# Tuning a Nanobody Against a Crossiella DivIVA Domain

The starting design was a 124-residue nanobody directed at a DivIVA domain-containing protein from an unclassified Crossiella. All structures and binding outcomes described here were computed, and none was measured.

Target sequence: MNERGLTPKDIREVEFSMSTLLRRGYDEGEVDAFLDRVEATLRGADSVTARQVDEVTFSRPPLGRRGYNVDEVDAFLDQVVVTLSAVDEATG

Starting nanobody: QVQLVESGGGLVQPGGSLRLSCAASGFTAKIRVMAWFRQAPGKEREGVSWLRISSGTTTYVDSVKDRFTISRHNANNTVYLQMNMLKPEDTAIYYCAALVSRLPPEYAGNMDYWGQGTQVTVSS

Residues are numbered sequentially along each chain, not by an antibody scheme. The nanobody's CDR3 spanned two target loops, with Arg102 lying against target Tyr26, Val56, Phe58 and Leu77 and forming salt bridges to target Asp74 and Asp78. In CDR1, Lys30 and Arg32 paired with target aspartates, while Arg52, Ser54 and Ser55 of CDR2 gathered around target Glu55.

Each variant carried one or more swaps and was compared with the reference, the best design up to that point.

## Variant 1

Leu103→Ile/Asn110→Lys altered CDR3, where the leucine rested on target Arg24, Tyr26 and Arg60, and the asparagine hydrogen-bonded to target Arg60 and the Arg24 backbone. Predicted affinity fell sharply, and the starting design remained the reference. No reliable binding mode emerged. Lysine may have been repelled by the arginines, or the branched isoleucine may have fitted poorly.

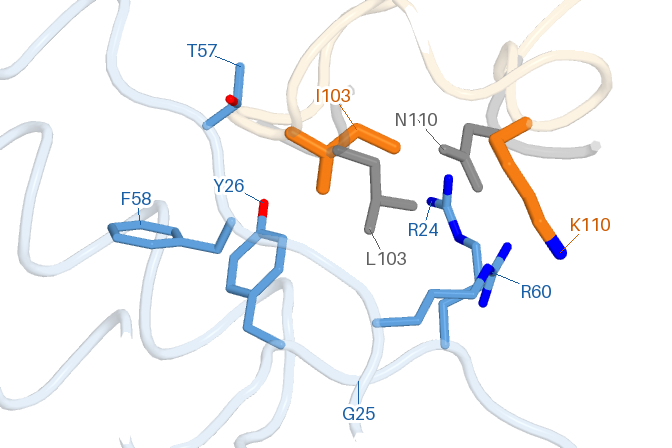
Leu103→Ile/Asn110→Lys laid onto the reference pose near target Arg24, Tyr26 and Arg60, with old side chains gray, new ones orange and target residues blue. Only one of the repeated predictions is pictured each time, with dashes for its possible hydrogen bonds; a bond that most other predictions lack is treated as absent in the text.

## Variant 2

Leu103→Phe/Asn110→Phe put aromatic rings in place of the same two residues beside target Arg24 and Arg60. The pair was predicted to be neutral and was not kept. Phe103 lay against target Gly25, Tyr26, Arg60 and Val70, and Phe110 against Arg60. The new packing may have been offset by hydrogen bonds lost at position 110 and elsewhere.

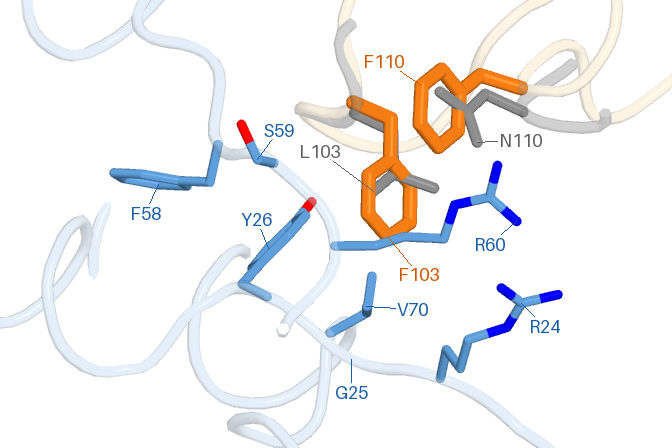
Leu103→Phe/Asn110→Phe with target Gly25, Tyr26, Arg60 and Val70.

## Variant 3

Ser55→Trp replaced a CDR2 serine that hydrogen-bonded to target Glu55. The swap was expected to enhance affinity, and this variant became the reference. The indole spread over target Ala50, Arg51 and Asp54, and the binder's Thr57 gained a hydrogen bond to Arg51. Covering this helix surface apparently outweighed the loss of polar contacts, including those of binder Arg32 with target Asp54.

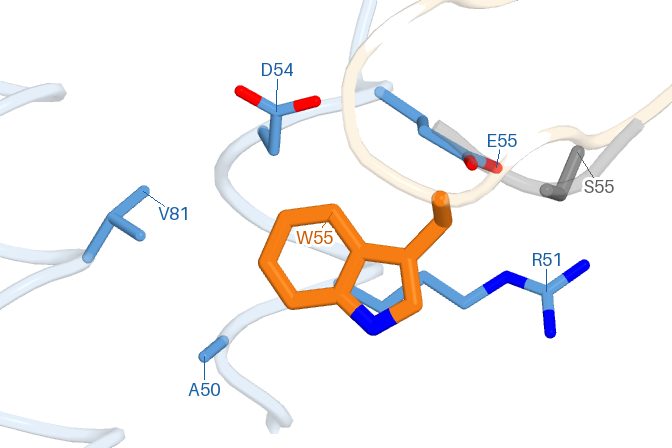
Ser55→Trp with target Ala50, Arg51, Asp54 and Glu55.

## Variant 4

Trp55→Thr exchanged the ring covering target Ala50, Arg51 and Asp54 for a small polar side chain. The variant was predicted to bind more weakly, so tryptophan stayed. Threonine reached only Arg51. Although binder Arg32 regained its salt bridge to target Asp54, this seemed a poor substitute for broad packing.

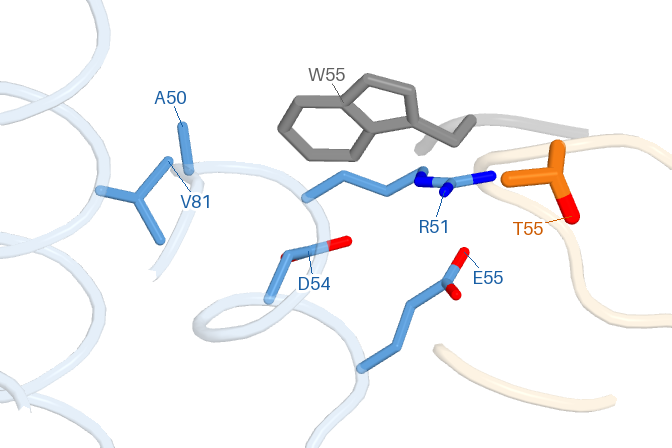
Trp55→Thr with target Ala50, Arg51 and Asp54.

## Variant 5

Arg32→Phe changed a CDR1 residue that leaned on target Asp74 and formed a salt bridge with Asp78. It was predicted to be deleterious and was dropped. Phenylalanine only grazed the target's aspartates, probably because a neutral ring offers little to an acidic patch. Binder Lys30 took up a salt bridge to Asp78 without making good the loss.

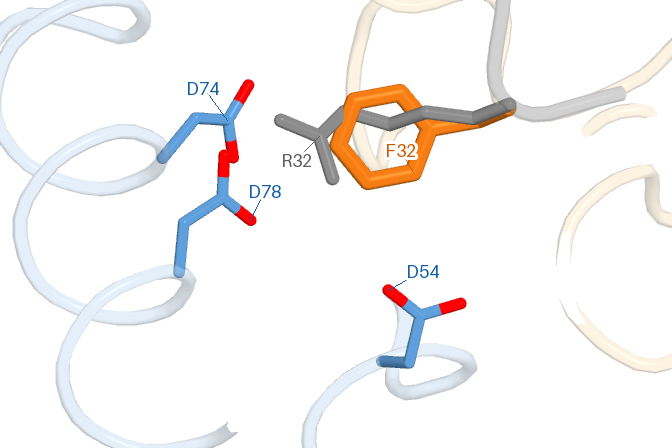
Arg32→Phe with target Asp54, Asp74 and Asp78.

## Variant 6

Trp55→Lys/Ser101→Phe/Arg102→Ser replaced the tryptophan on the target's Ala50 helix, a serine that skimmed target Tyr26, Val70 and Asp74, and the arginine paired with Asp74 and Asp78. The variant ranked far lower, could not be placed reliably on the target, and was discarded. Losing the arginine's extensive network was a plausible cause, though the swaps could not be separated.

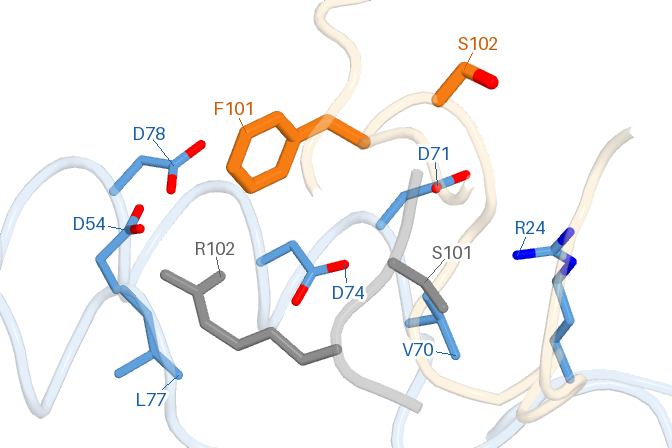
Arg102→Ser and Ser101→Phe laid onto the reference pose near target Val70, Asp74 and Asp78.

## Variant 7

Arg32→Tyr/Arg102→Tyr/Asn110→Glu altered both arginines facing target Asp74 and Asp78, plus the asparagine bonded to target Arg60. The combination was expected to reduce affinity greatly, and the reference stood. No dependable pose was found. Tyrosines can donate hydrogen bonds but lack positive charge, so the acidic patch probably lost its main partners.

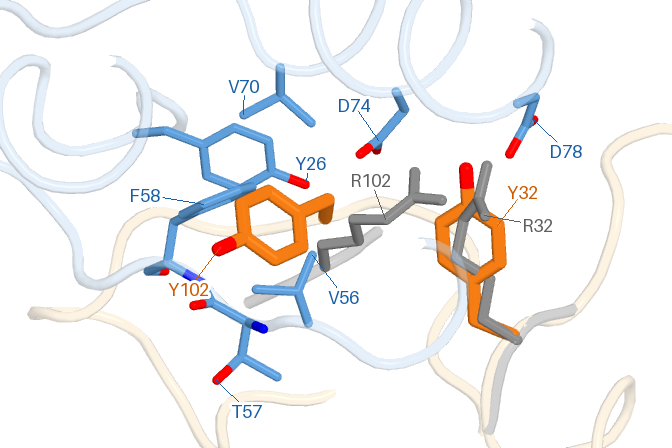
Arg102→Tyr and Arg32→Tyr laid onto the reference pose near target Phe58, Asp74 and Asp78.

## Variant 8

Trp55→Asp/Ser101→Thr replaced the indole on target Ala50, Arg51 and Asp54 and enlarged the serine near target Val70. Predicted affinity fell steeply, and neither swap was carried forward. Thr101 packed against Val70, but binder Asp55 sat close to target Glu55. Repulsion between like charges, added to the lost ring, was the likeliest explanation.

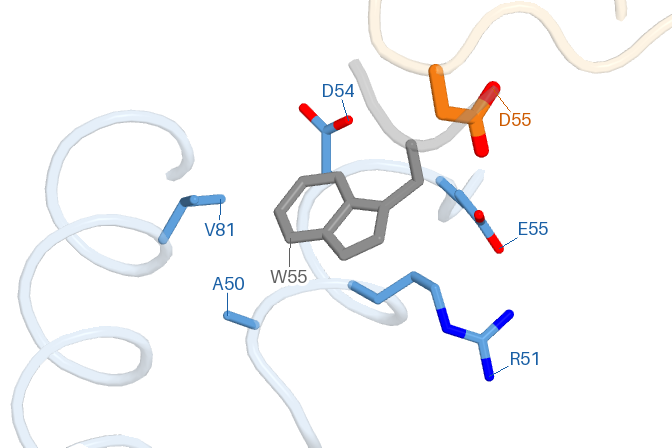
Trp55→Asp with target Arg51, Asp54 and Glu55.

## Variant 9

Thr57→Lys lengthened a CDR2 residue that hydrogen-bonded to target Arg51 and Glu55. This variant ranked lower and was set aside. Lysine made neither bond and merely brushed Arg51. A short hydroxyl-bearing side chain probably suited this pair of opposite charges better than a long cation.

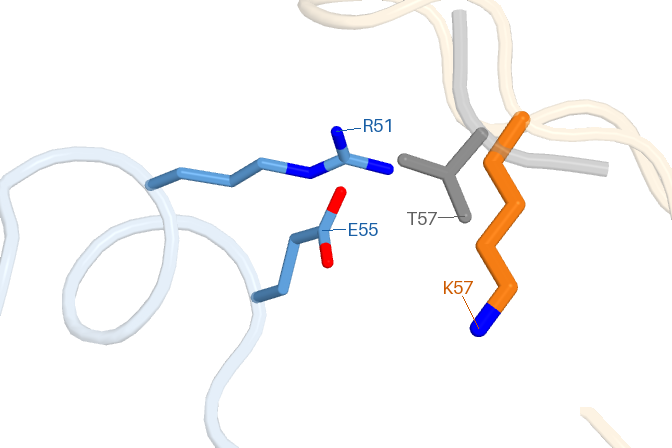
Thr57→Lys with target Arg51 and Glu55.

## Variant 10

Arg52→His/Ser101→Tyr changed an arginine that lay on target Glu55 and bonded to its backbone, along with the serine loosely facing target Val70. The variant was predicted to bind more tightly and became the reference. His52 still packed against Glu55, Tyr101 settled on Val70, and binder Arg102 gained a hydrogen bond to the target's Asp54 backbone. Added packing may have helped, but neither swap was tested alone.

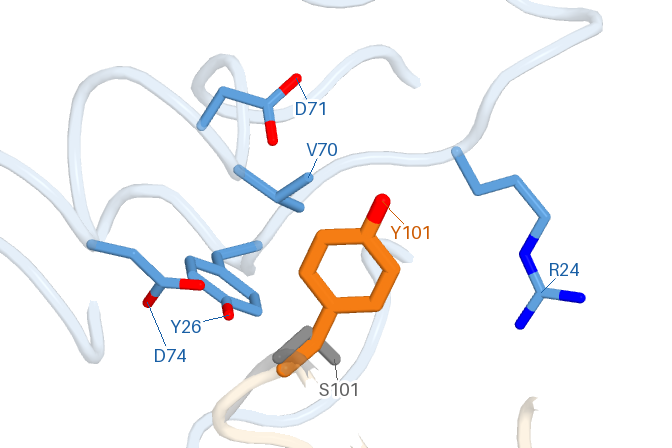
Ser101→Tyr with target Tyr26, Val70 and Asp74.

## Variant 11

Arg102→Glu reversed the charge of the residue that paired with target Asp74 and Asp78 and nestled against Tyr26, Val56, Phe58 and Leu77. The swap was predicted to be strongly deleterious and was rejected. No credible complex was obtained, presumably because two salt bridges had given way to repulsion. Here a change at position 102 alone sufficed to unsettle the modelled interface.

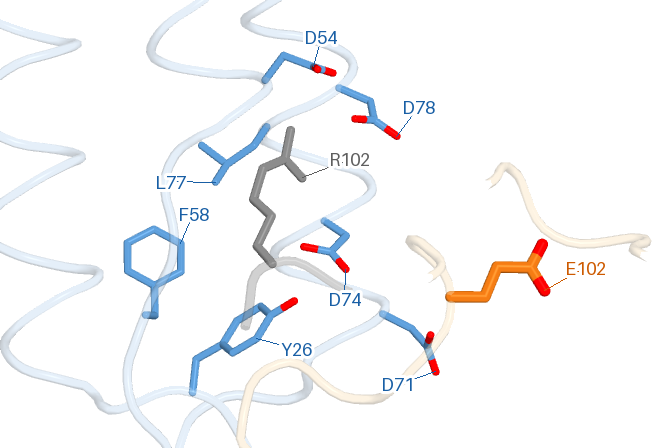
Arg102→Glu laid onto the reference pose near target Asp74, Leu77 and Asp78.

## Variant 12

Tyr101→Thr/Leu103→Phe/Ala108→Pro altered three CDR3 residues. The tyrosine touched target Val70, the leucine touched target Tyr26 and Arg60, and the alanine had no stable contact. Predicted affinity rose, and all three swaps entered the reference.

Thr101 kept the Val70 contact, while Phe103 reached across target Gly25, Tyr26, Ser59, Arg60 and Val70. Pro108 stayed clear of the target but may have stiffened the loop. The wider aromatic contact could explain the gain, although it was not isolated and Phe103 had also appeared in the neutral variant 2.

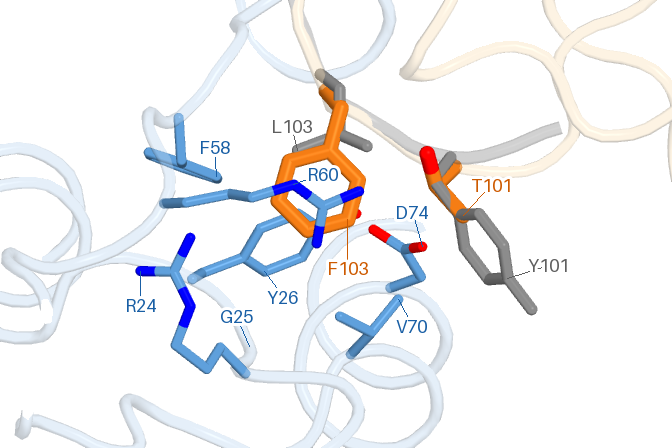
Leu103→Phe and Tyr101→Thr with target Gly25, Tyr26, Arg60 and Val70.

## Variant 13

Trp55→His put a smaller ring where tryptophan now covered target Ala50, Arg51, Asp54 and Val81. It was expected to reduce affinity, and tryptophan was retained. Histidine kept Arg51 and Asp54 but missed the nonpolar Ala50 and Val81, suggesting that the site rewarded the indole's size and hydrophobicity more than aromaticity itself.

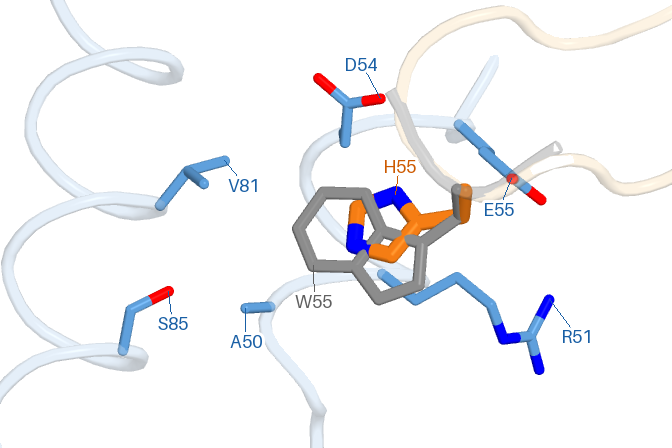
Trp55→His with target Ala50, Arg51, Asp54 and Val81.

## Variant 14

Phe103→Leu/Pro104→Leu replaced the ring spanning target Gly25, Tyr26, Ser59, Arg60 and Val70, and the proline resting on target Thr57. The variant was predicted to bind more weakly and was not adopted. Leu104 added contacts with target Ser59 and the Phe58 backbone, but binder residues 101 and 103 both lost touch with target Val70. That lost packing may have outweighed the gains.

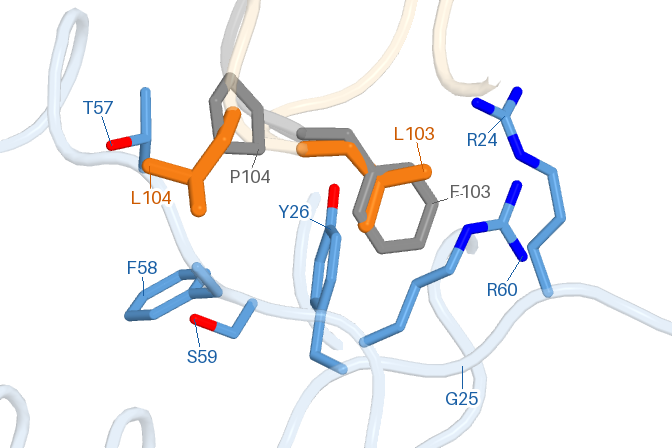
Phe103→Leu/Pro104→Leu with target Tyr26, Thr57, Ser59 and Arg60.

## Variant 15

His52→Leu substituted an aliphatic side chain for the imidazole lying on target Glu55. The variant ranked lower, so histidine stayed. Leucine touched the same residue, so its own contacts did not explain the drop. CDR2 may have shifted, since binder Trp55 left target Val81 and binder Thr57 no longer packed against Glu55.

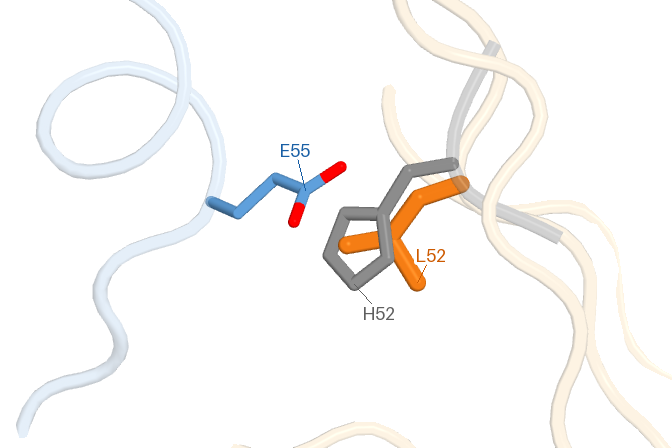
His52→Leu with target Glu55.

## Variant 16

Gly109→Ser added a side chain to a CDR3 residue in marginal contact with target Arg60. Predicted affinity was essentially unchanged, and glycine was kept. Serine remained just as peripheral and apparently had little to gain or disturb.

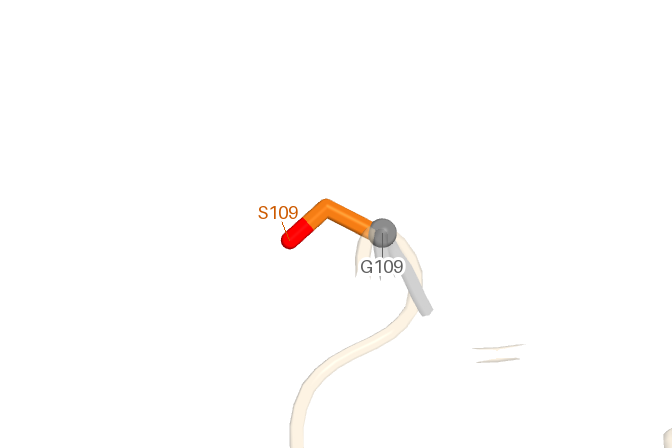
Gly109→Ser, with no target residue close enough to be drawn.

## Variant 17

Pro104→Ala trimmed the CDR3 residue resting on target Thr57. The swap was predicted to be neutral, leaving the reference in place. Alanine only skimmed target Thr57 and Phe58, which suggested that the proline's contact contributed little.

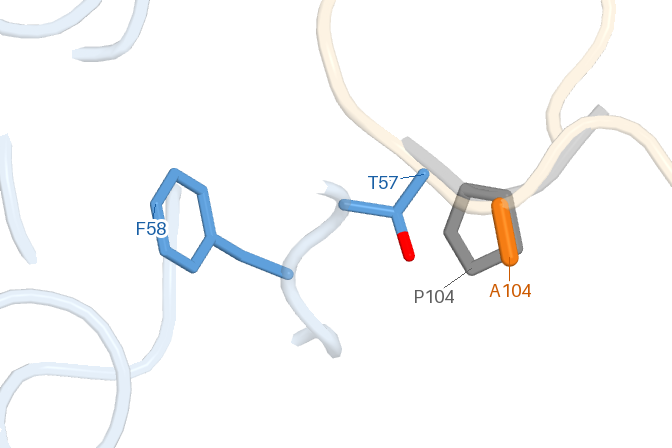
Pro104→Ala with target Thr57 and Phe58.

## Variant 18

Val100→Leu enlarged a CDR3 residue at the fringe of target Asp74. The variant ranked about level with the reference and was not taken up. Leucine came into no firmer contact, so its extra carbon probably buried little of the target.

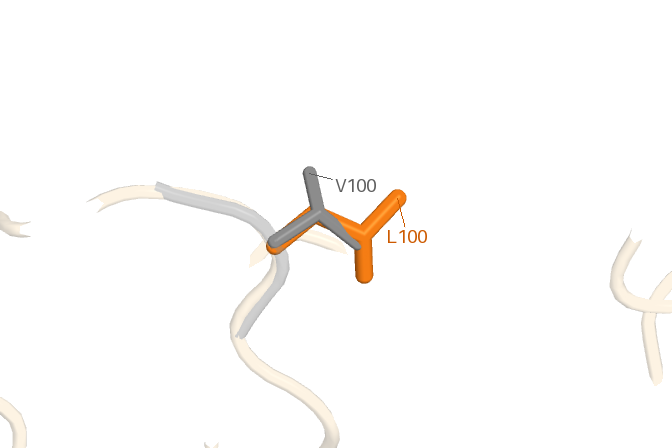
Val100→Leu, with no target residue close enough to be drawn.

## Variant 19

Arg32→Met/Asn110→Leu placed nonpolar residues where arginine paired with target Asp78 and asparagine bonded to target Arg60. Predicted affinity fell markedly, and the reference was retained. The complex could not be modelled with confidence. Neither new side chain could supply the original polar interaction, and losing both together may have been too costly.

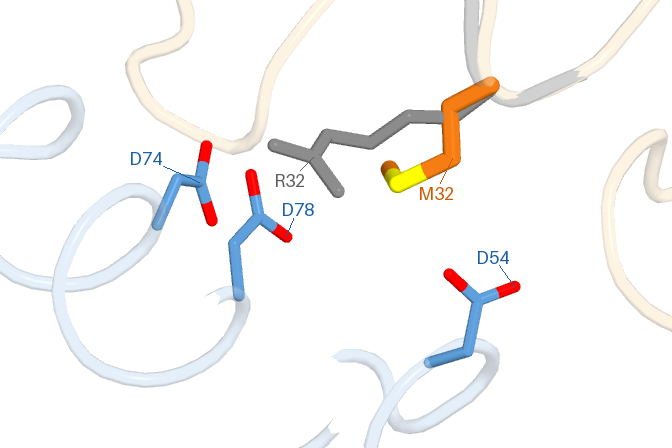
Arg32→Met laid onto the reference pose near target Asp54, Asp74 and Asp78.

## The final design

Variant 12 was the best overall. It differed from the start by Arg52→His/Ser55→Trp/Ser101→Thr/Leu103→Phe/Ala108→Pro and was predicted to bind far more tightly, with a confidently modelled interface.

Final nanobody: QVQLVESGGGLVQPGGSLRLSCAASGFTAKIRVMAWFRQAPGKEREGVSWLHISWGTTTYVDSVKDRFTISRHNANNTVYLQMNMLKPEDTAIYYCAALVTRFPPEYPGNMDYWGQGTQVTVSS

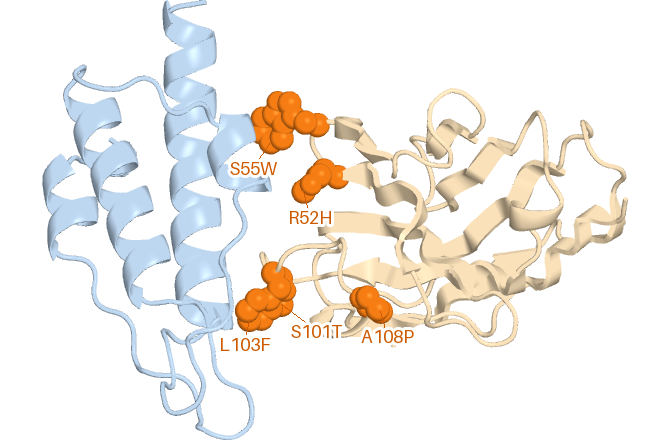
The whole final complex, with the target pale blue, the binder pale orange and side chains that differ from the start as orange spheres.

## What the target wants from a binder

The predictions favored positive charge facing target Asp74 and Asp78. Binder Arg102 appeared to be the anchor, combining salt bridges, backbone hydrogen bonds and packing against target Tyr26, Val56, Phe58 and Leu77. Binder Arg32 supported it, and every variant lacking either arginine ranked lower.

Around this center, the predictions favored broad rings. Binder Trp55 covered target Ala50, Arg51, Asp54 and Val81 and was the only swap predicted to be beneficial on its own. Binder Phe103 spanned the target's loops and, with Thr101, covered Val70, though their benefit appeared only in combination with Pro108. Compact polar residues suited the edges: binder His52 beside target Glu55, binder Thr57 between target Arg51 and Glu55, and binder Asn110 at target Arg60. Binder positions 100, 104 and 109 tolerated modest changes without predicted gain.

The predictions argued against uncharged or acidic replacements for the two arginines, a smaller residue at binder position 55 (especially an acidic one), lysine at 57 and leucine at 52.